Engineer: Our target is bacterial small ribosomal subunit protein bS20, from the Terrabacteria group. The site is a mostly helical surface, and the binder is an antibody Fv.

Target sequence: MANSKSAEKRIRVSERRRQRNRPFRSSARTLVKKAELAITAGDQGAAEEAVLTATRTLDRVASKGIIHRNNAARRKSRLMKKFNALDVSSVSSSAQA

Starting design: VH: EVQLVESGGGLVQPGGSLRLSCAASGFSVSSFAMSWVRQAPGKGLEWVATITYSLDDTYYLDSVKGRFTISRDSSKNTLYLQMNSLRAEDTAVYYCAPHSLGPFSYWGQGTLVTVSS VL: DIQMTQSPSSLSASVGDRVTITCKASQNINGFLAWYQQKPGKAPKTLIYLASKLQTGVPSRFSGSGSGTDFTLTISSLQPEDFATYFCLQYYSYEETFGQGTKVEIK

The two are predicted to dock like this:
């Protein structure tokens, strides 16, 4: 019966796709966490570069269909809120030394 | 105080080479992504090349790929632009600046490159 | 490749006028936009970074706004020293892109 074999095939294809995409998804999550840590540390140069790297990676994985574009947009929005709230005076003092 | 001083410009014939230097003080060129930007006489600003912070990945304007090389020397706190196979359209004032345009985004005074027979 | 379209290309205004210059990006640049001022024969000077943050030493009559693809530089009360050409820059990509520039002439 084609229904049972079709279901098994769809499961195998879905799992193969999930395994292929795991490194990209994990990398995006790791880069977002790294950017959040750099923001918390207050290092303006490191924070800005880390935020750029994370947001570009989220855009890339969304364009490849690895994550939903709404998920990417939500994560970028949360990250940019944290980055924009970074104390400018603290960042200026740290970087002007 | 943050300072950027570009040097190495001059008059050169088409097909020639020059190496531009950007000496930095007040911050480390190895702690930021760094860029070269140029401005032809009477024209707007044009990005030329970027070198990234952590892996020294390089990016180039299409028209200079294969001819220009951006690099840096941490021990001299200096950014470089090696320009080979120069053409008349490369005539411009060349500036260096951090790519990360936070409160340390400063421009030097630039160095003039003239490519002319 | 991210394209930046800046408008107008030139404008004339009187001292005290409110001046507005716009830049439109071909894709979302996530607020990674800067504004520069350049006077004849001088190096550019950074006015605004991250779309809306004022650089140290820049007068408060300058402000930046916008998000996504649409960005605005505003000069609330134009002064004689504001005669210059203004450029926007996206730096979301390591392949940076400048707008074409806006020449502001003081009458």
């Amino acid at each position: 019966m084609a229904n049972s074999k079709s279901a098994e095939k769809r499961i195998r294809v879905s799992e193969r796709r999930r395994q292929r995409n795991r490194p990209f998804r994990s990398s995006a999550r790791t880069l977002v966490k790294k950017a959040e840590l750099a923001i918390t540390a207050g290092d303006q140069g490191a924070a800005e570069e880390a935020v750029l790297t994370a947001t570009r990676t989220l855009d890339r994985v969304a364009s490849k269909g690895i994550i939903h574009r709404n998920n990417a947009a939500r994560r970028k929005s949360r990250l940019m809120k944290k980055f924009n709230a970074l104390d400018v005076s603290s960042v200026s003092s740290s970087a002007q030394a | 105080e943050v300072q950027l001083v570009e040097s190495g410009g001059g008059l050169v014939q088409p097909g020639g080479s020059l190496r531009l230097s950007c000496a930095a003080s007040g911050f480390s060129v190895s702690s930021f992504a760094m860029s070269w930007v140029r401005q032809a006489p009477g024209k707007g600003l044009e990005w030329v090349a970027t070198i990234t912070y952590s892996l020294d990945d390089t990016y180039y304007l299409d028209s200079v790929k294969g001819r220009f090389t951006i690099s840096r020397d941490s021990s001299k706190n200096t950014l470089y632009l090696q320009m080979n196979s120069l053409r008349a359209e490369d005539t411009a004032v060349y500036y260096c600046a951090p790519h990360s345009l936070g409160p340390f985004s400063y421009w030097g005074q630039g160095t003039l490159v003239t490519v002319s027979s | 490749d991210i394209q930046m379209t800046q408008s107008p290309s030139s404008l004339s205004a009187s001292v005290g006028d409110r001046v507005t210059i716009t830049c439109k990006a071909s894709q979302n640049i996530n607020g990674f936009l800067a504004w520069y001022q350049q006077k004849p024969g001088k190096a550019p000077k950074t006015l605004i970074y991250l779309a809306s943050k004022l650089q140290t030493g820049v007068p408060s009559r300058f402000s930046g706004s916008g998000s996504g693809t649409d960005f605005t530089l505003t000069i609330s009360s134009l002064q004689p020293e504001d005669f210059a050409t203004y450029f926007c820059l996206q730096y979301y990509s390591y392949e940076e892109t400048f707008g074409q520039g806006t020449k502001v002439e003081i009458k």

Analyst: Every structure and binding effect we discuss is a computational prediction, not a measurement. Numbering runs sequentially along each chain, without an antibody scheme, and binder residues are marked heavy or light.

Engineer: Heavy Gly102, in CDR-H3, grazes target Gln44 and Glu48. Tell me if G102S compromises binding.

Analyst: Yes, predicted binding is severely compromised. The mutant has no reliable pose, so its contacts are unknown. Perhaps the loop needs glycine's flexibility, or has no room for a side chain here. The starting design remains the parent, the best design so far.

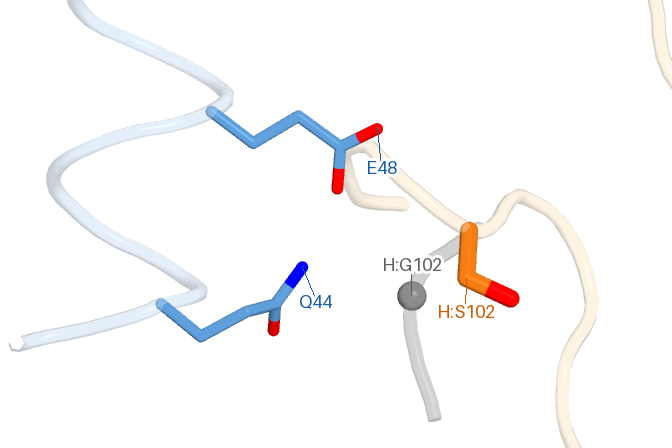
Heavy G102S is laid onto the parent's pose near target Gln44 and Glu48, with the old residue gray, the new one orange and target residues blue. Each close-up shows one of several predicted models, with close polar atoms joined by dashes; the discussion ignores those that don't recur across predictions.

Engineer: Light Tyr91, in CDR-L3, hydrogen-bonds to target Glu48. I only have budget for mutants that improve binding. Does Y91L qualify?

Analyst: It qualifies; predicted binding rises sharply. Leucine only brushes target Leu52, but the pose shifts. Heavy Ser100 and the backbone of heavy Leu101 now hydrogen-bond to target Glu48, and heavy Phe32 rests against target Gln44. Removing the tyrosine probably lets CDR-H3 engage that carboxylate. This mutant becomes the parent.

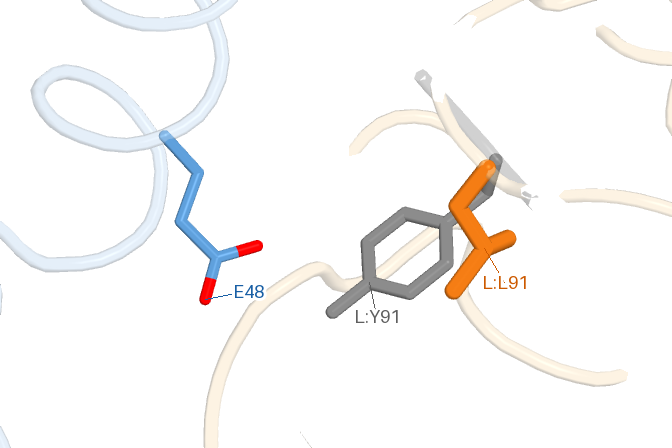
Light Y91L is shown with target Glu48.

Engineer: Light Phe32, in CDR-L1, lies against target Leu52, Thr55 and Met80. If we introduce F32H, should we expect improvement?

Analyst: No, expect a steep decline. No dependable pose emerges. Histidine is smaller and more polar, so it is probably a poor cover for this largely hydrophobic patch.

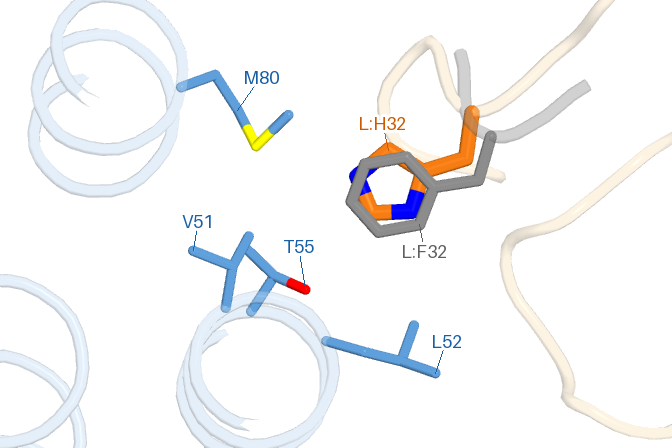
Light F32H is shown with target Val51, Leu52, Thr55 and Met80.

Engineer: Its neighbor, light Gly31, has no lasting contact with the target. Is G31V an upgrade?

Analyst: Yes, a predicted upgrade. Valine lightly touches target Met80 and the pose shifts, while light Asn30 stops packing against target Lys76 and light Leu50 leaves target Phe83. A small hydrophobic group may suit the edge of the methionine patch, though so faint a contact hardly explains the gain. The parent now carries light G31V/Y91L.

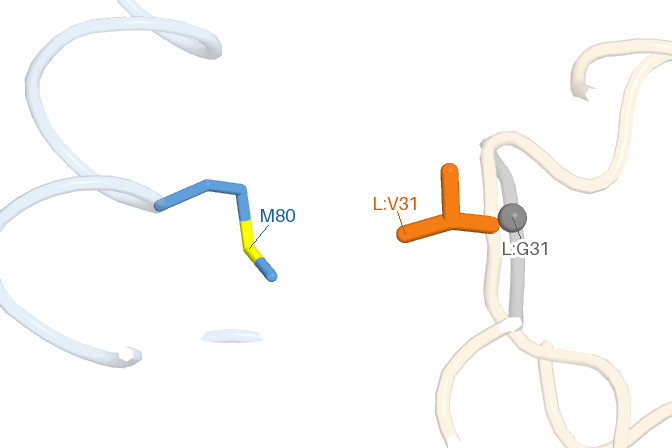
Light G31V is shown with target Met80.

Engineer: Light Tyr92, in CDR-L3, leans on target Arg56, bonds to it through the backbone, and hydrogen-bonds to target Asp59. Say what Y92N does to the interaction.

Analyst: It loosens the modelled interaction. Asparagine keeps the backbone bond but loses both the packing and the Asp59 bond. Either loss could be responsible, and this mutant alone cannot separate them. The parent stays.

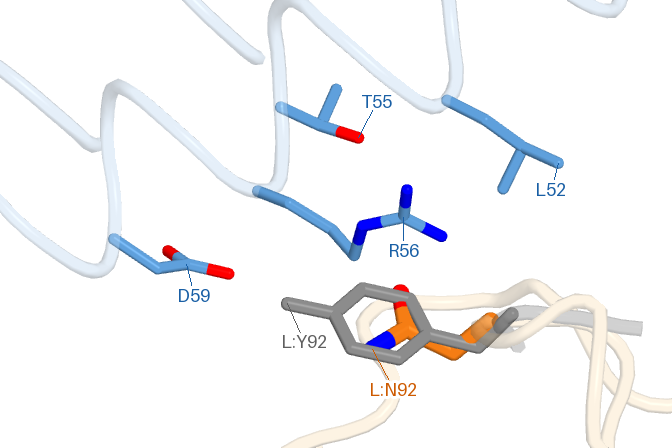
Light Y92N is shown with target Leu52, Thr55, Arg56 and Asp59.

Engineer: Heavy Phe104, in CDR-H3, just reaches target Val91. Rank F104L against the parent: which is predicted to bind more strongly?

Analyst: Neither; they look equivalent. Leucine makes no stable target contact, and heavy Tyr53 stops packing against target Gly45. Both contacts seem dispensable, but with nothing gained, the substitution is not kept.

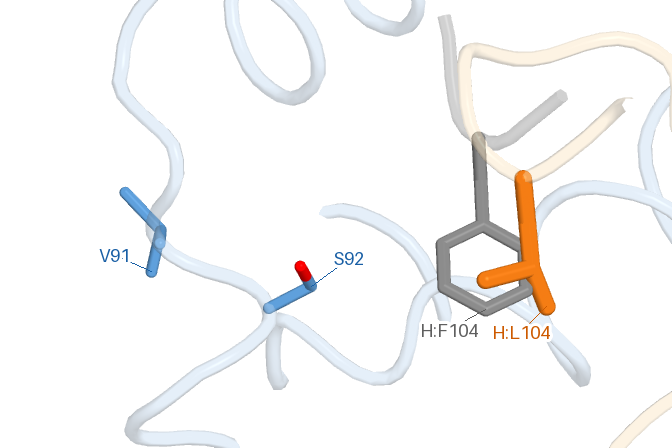
Heavy F104L is shown with target Val91 and Ser92.

Engineer: Light Thr56, in CDR-L2, makes no consistent target contact. Tell me if T56L compromises binding.

Analyst: No, predicted binding is intact, though no better. Leucine doesn't engage the target either. Light Leu50 regains its contact with target Phe83 without evident benefit, so the parent is unchanged.

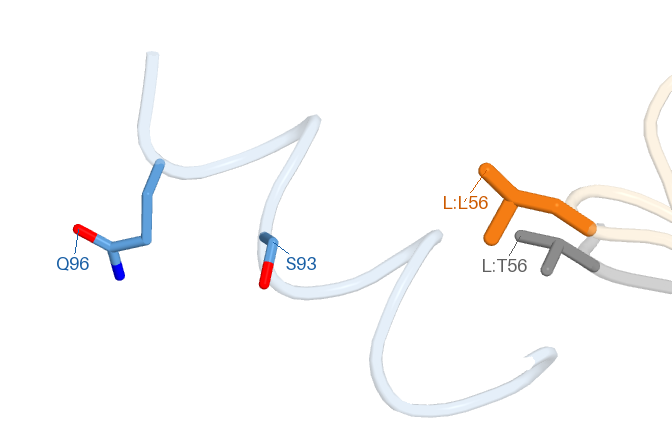
Light T56L is shown with target Ser93 and Gln96.

Engineer: Heavy Phe32, in CDR-H1, sits against target Gln44 and Gly45. Does F32L earn a place in a budget reserved for improvements?

Analyst: It doesn't; computed binding is flat. Leucine skims target Gln44, Gly45, Glu48 and Val91, while heavy Phe104 settles against that same glutamine. This may make up for the missing ring.

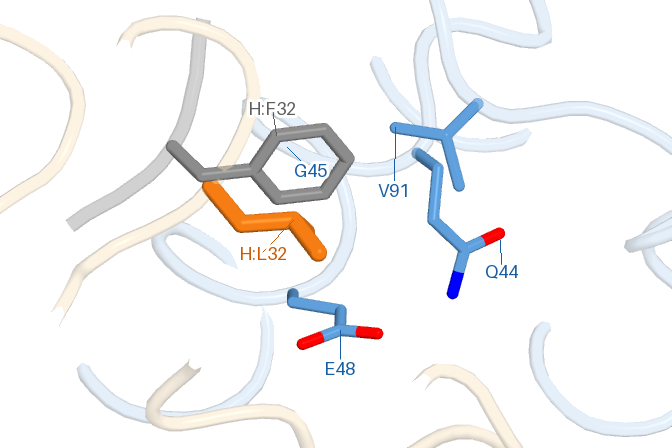
Heavy F32L is shown with target Gln44, Gly45, Glu48 and Val91.

Engineer: Back to light Thr56, which has no steady partner on the target. Should we expect T56H to improve the binder?

Analyst: No, expect no meaningful change. Histidine finds no partner either. Since three quite different side chains perform alike, this position probably lies outside the working interface.

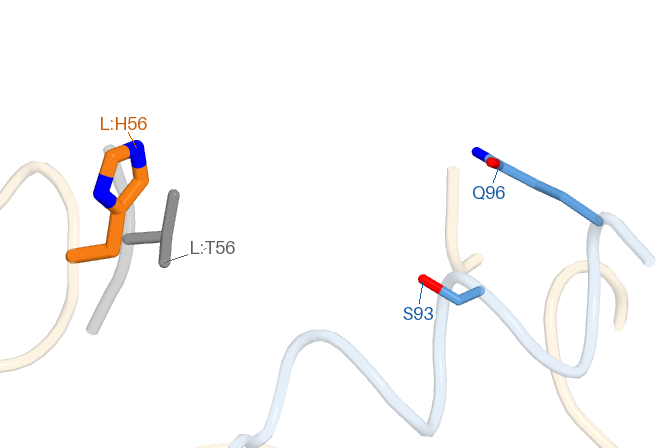
Light T56H is shown with target Ser93 and Gln96.

Engineer: Heavy Tyr53, in CDR-H2, hydrogen-bonds to target Asp43, covers target Gly45, Ala46 and Glu49, and makes a backbone bond to that glutamate. Is Y53A an upgrade?

Analyst: No, more of a sidegrade in the predictions. Alanine retains only a faint touch on Glu49. The tyrosine looks busy, yet apparently adds little overall, perhaps because its polar partners are equally content in water.

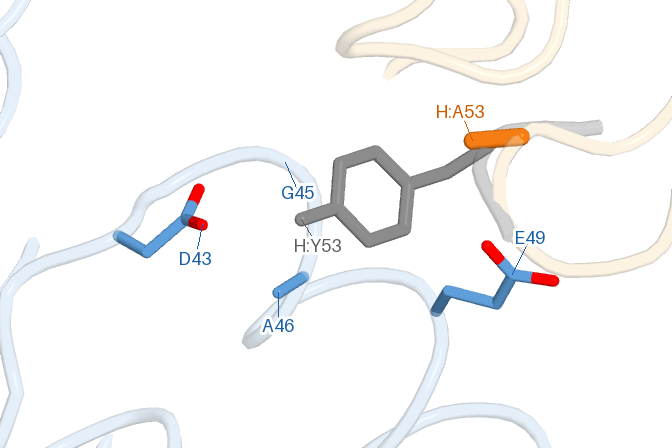
Heavy Y53A is shown with target Asp43, Gly45, Ala46 and Glu49.

Engineer: Light Tyr92 has its ring against target Arg56 and a hydrogen bond to target Asp59. Say what Y92F does to the interaction.

Analyst: Nothing notable; the predicted interaction holds. Phenylalanine packs against target Thr55 and Arg56 without tyrosine's hydrogen bonds, and light Leu50 again meets target Phe83. Set beside Y92N, this suggests that the ring matters more than the hydroxyl. The parent keeps tyrosine.

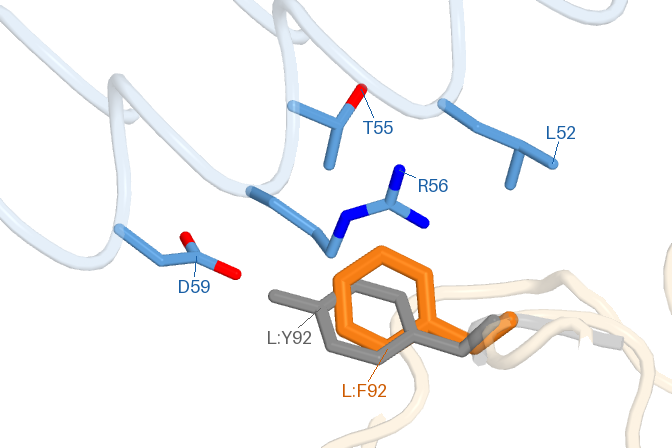
Light Y92F is shown with target Leu52, Thr55, Arg56 and Asp59.

Engineer: Light Val31 only grazes target Met80. Rank V31I against the parent.

Analyst: The parent is predicted to bind more strongly. Isoleucine packs more fully against Met80, but heavy Tyr53 loses its backbone bond to target Glu49. The extra bulk may nudge the binder out of position elsewhere, so closer local packing need not help.

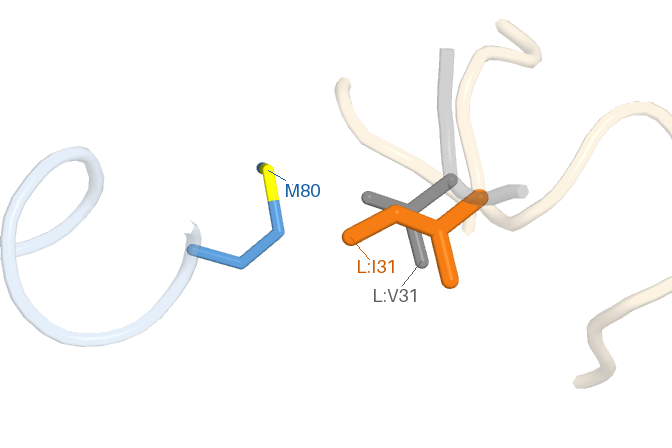
Light V31I is shown with target Met80.

Engineer: Light Asn30, in CDR-L1, hydrogen-bonds to target Asp59 and Lys76. Tell me if N30L compromises binding.

Analyst: Yes, modelled binding suffers badly. Leucine rests against target Thr55 and Lys76, but both hydrogen bonds vanish, and light Phe32 loses its own packing with that threonine. An amide can donate to a carboxylate and accept from a lysine, a double role that hydrophobic contact seems unable to replace.

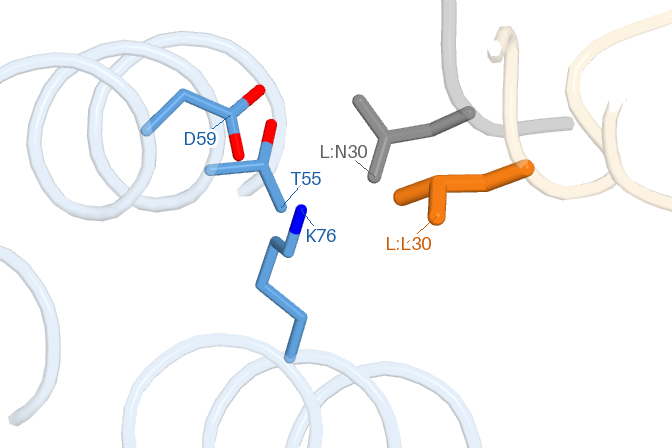
Light N30L is shown with target Thr55, Asp59 and Lys76.

Engineer: Consider light Tyr92 again, with its contacts to target Arg56 and Asp59. If I pay only for better binding, does Y92R qualify?

Analyst: It doesn't; predicted binding goes down. Arginine hydrogen-bonds to target Thr55 and the backbone of target Leu52, packs against Leu52 and Arg56, and keeps the backbone bond to Arg56. However, it also puts a positive charge beside that target arginine. Repulsion and the loss of the ring probably outweigh the new bonds.

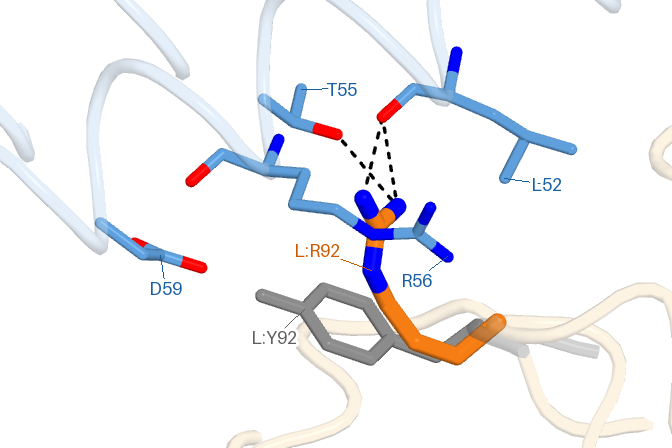
Light Y92R is shown with target Leu52, Thr55, Arg56 and Asp59.

Engineer: Heavy Tyr53 still contacts target Asp43, Gly45, Ala46 and Glu49. If we introduce Y53K, should we expect improvement?

Analyst: No, expect much the same binding. Lysine keeps the packing against Gly45 and Ala46 and the backbone bond to Glu49, but shows no salt bridge to either acid. As with alanine, the side chain's identity seems to matter little.

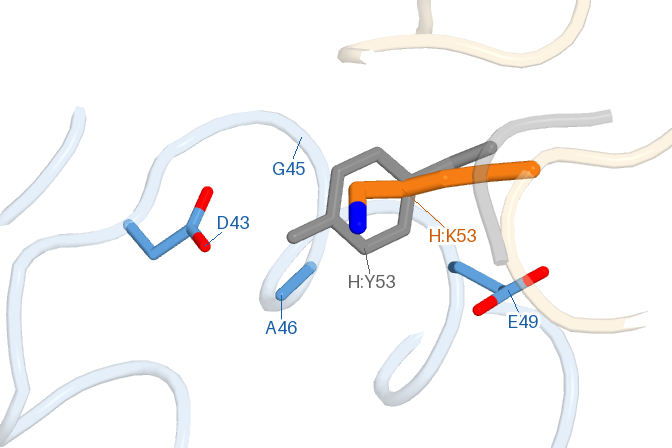
Heavy Y53K is shown with target Asp43, Gly45, Ala46 and Glu49.

Engineer: Light Phe32 covers target Leu52, Thr55 and Met80. Is F32K an upgrade?

Analyst: No, a large predicted downgrade. The mutant cannot be placed on the target with confidence. Burying a charge against leucine and methionine is likely costly, and together with the histidine result, this points to a need for a nonpolar side chain.

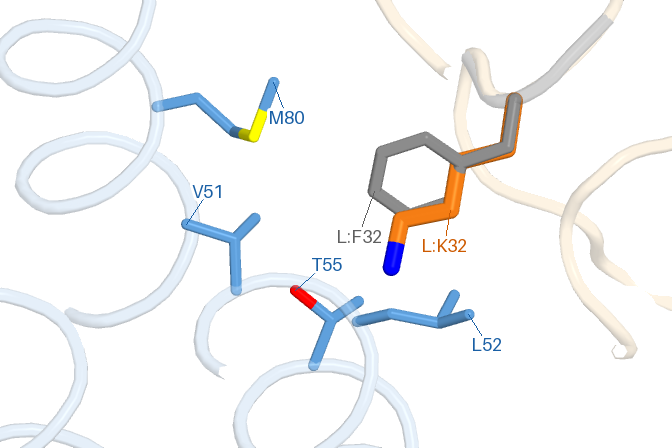
Light F32K is laid onto the parent's pose near target Val51, Leu52, Thr55 and Met80.

Engineer: Heavy Tyr106, in CDR-H3, makes glancing contact with target Ala95. Say what Y106H does to the interaction.

Analyst: Nothing notable; the computed interaction holds. Histidine has no persistent target contact, which suggests that the original touch contributes little. The substitution is not carried forward.

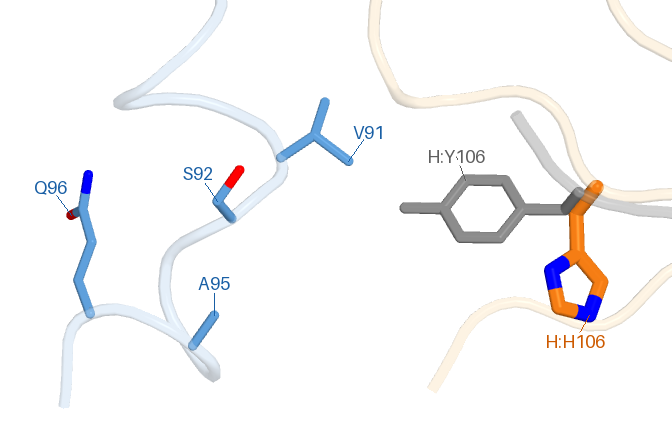
Heavy Y106H is shown with target Val91, Ser92, Ala95 and Gln96.

Engineer: Which design is best overall?

Analyst: The one with light G31V/Y91L and an unchanged heavy chain. It is predicted to bind far better than the start, and its modelled interface is confident.

Final design: VH: EVQLVESGGGLVQPGGSLRLSCAASGFSVSSFAMSWVRQAPGKGLEWVATITYSLDDTYYLDSVKGRFTISRDSSKNTLYLQMNSLRAEDTAVYYCAPHSLGPFSYWGQGTLVTVSS VL: DIQMTQSPSSLSASVGDRVTITCKASQNINVFLAWYQQKPGKAPKTLIYLASKLQTGVPSRFSGSGSGTDFTLTISSLQPEDFATYFCLQLYSYEETFGQGTKVEIK

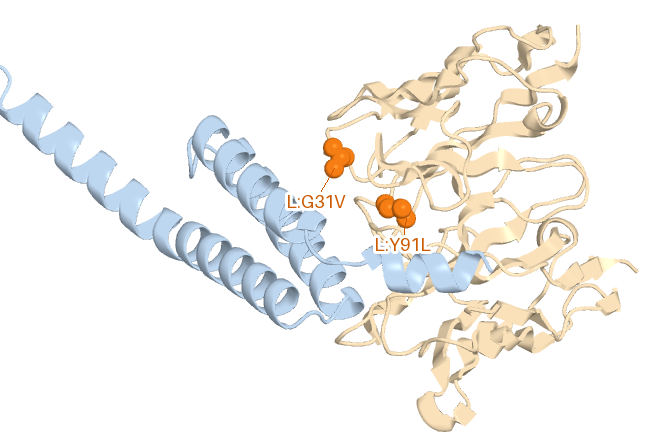
The whole final complex is shown with the target pale blue, the binder pale orange and the side chains of light G31V/Y91L as orange spheres.

Engineer: So what does this target want from a binder?

Analyst: On the light chain, the predictions favor a nonpolar ring at 32 over target Leu52, Thr55 and Met80, and an amide at 30 bridging target Asp59 and Lys76. They favor tyrosine or phenylalanine at light 92 against target Arg56, and valine over glycine or isoleucine at light 31. Leucine is preferred to tyrosine at light 91, apparently leaving target Glu48 to heavy Ser100 and the backbones of heavy Leu101 and Gly102.

They argue against serine at heavy 102, polar or charged residues at light 32, leucine at light 30, and asparagine or arginine at light 92. Heavy 32, 53, 104 and 106 and light 56 tolerate the substitutions tried, with no predicted gain.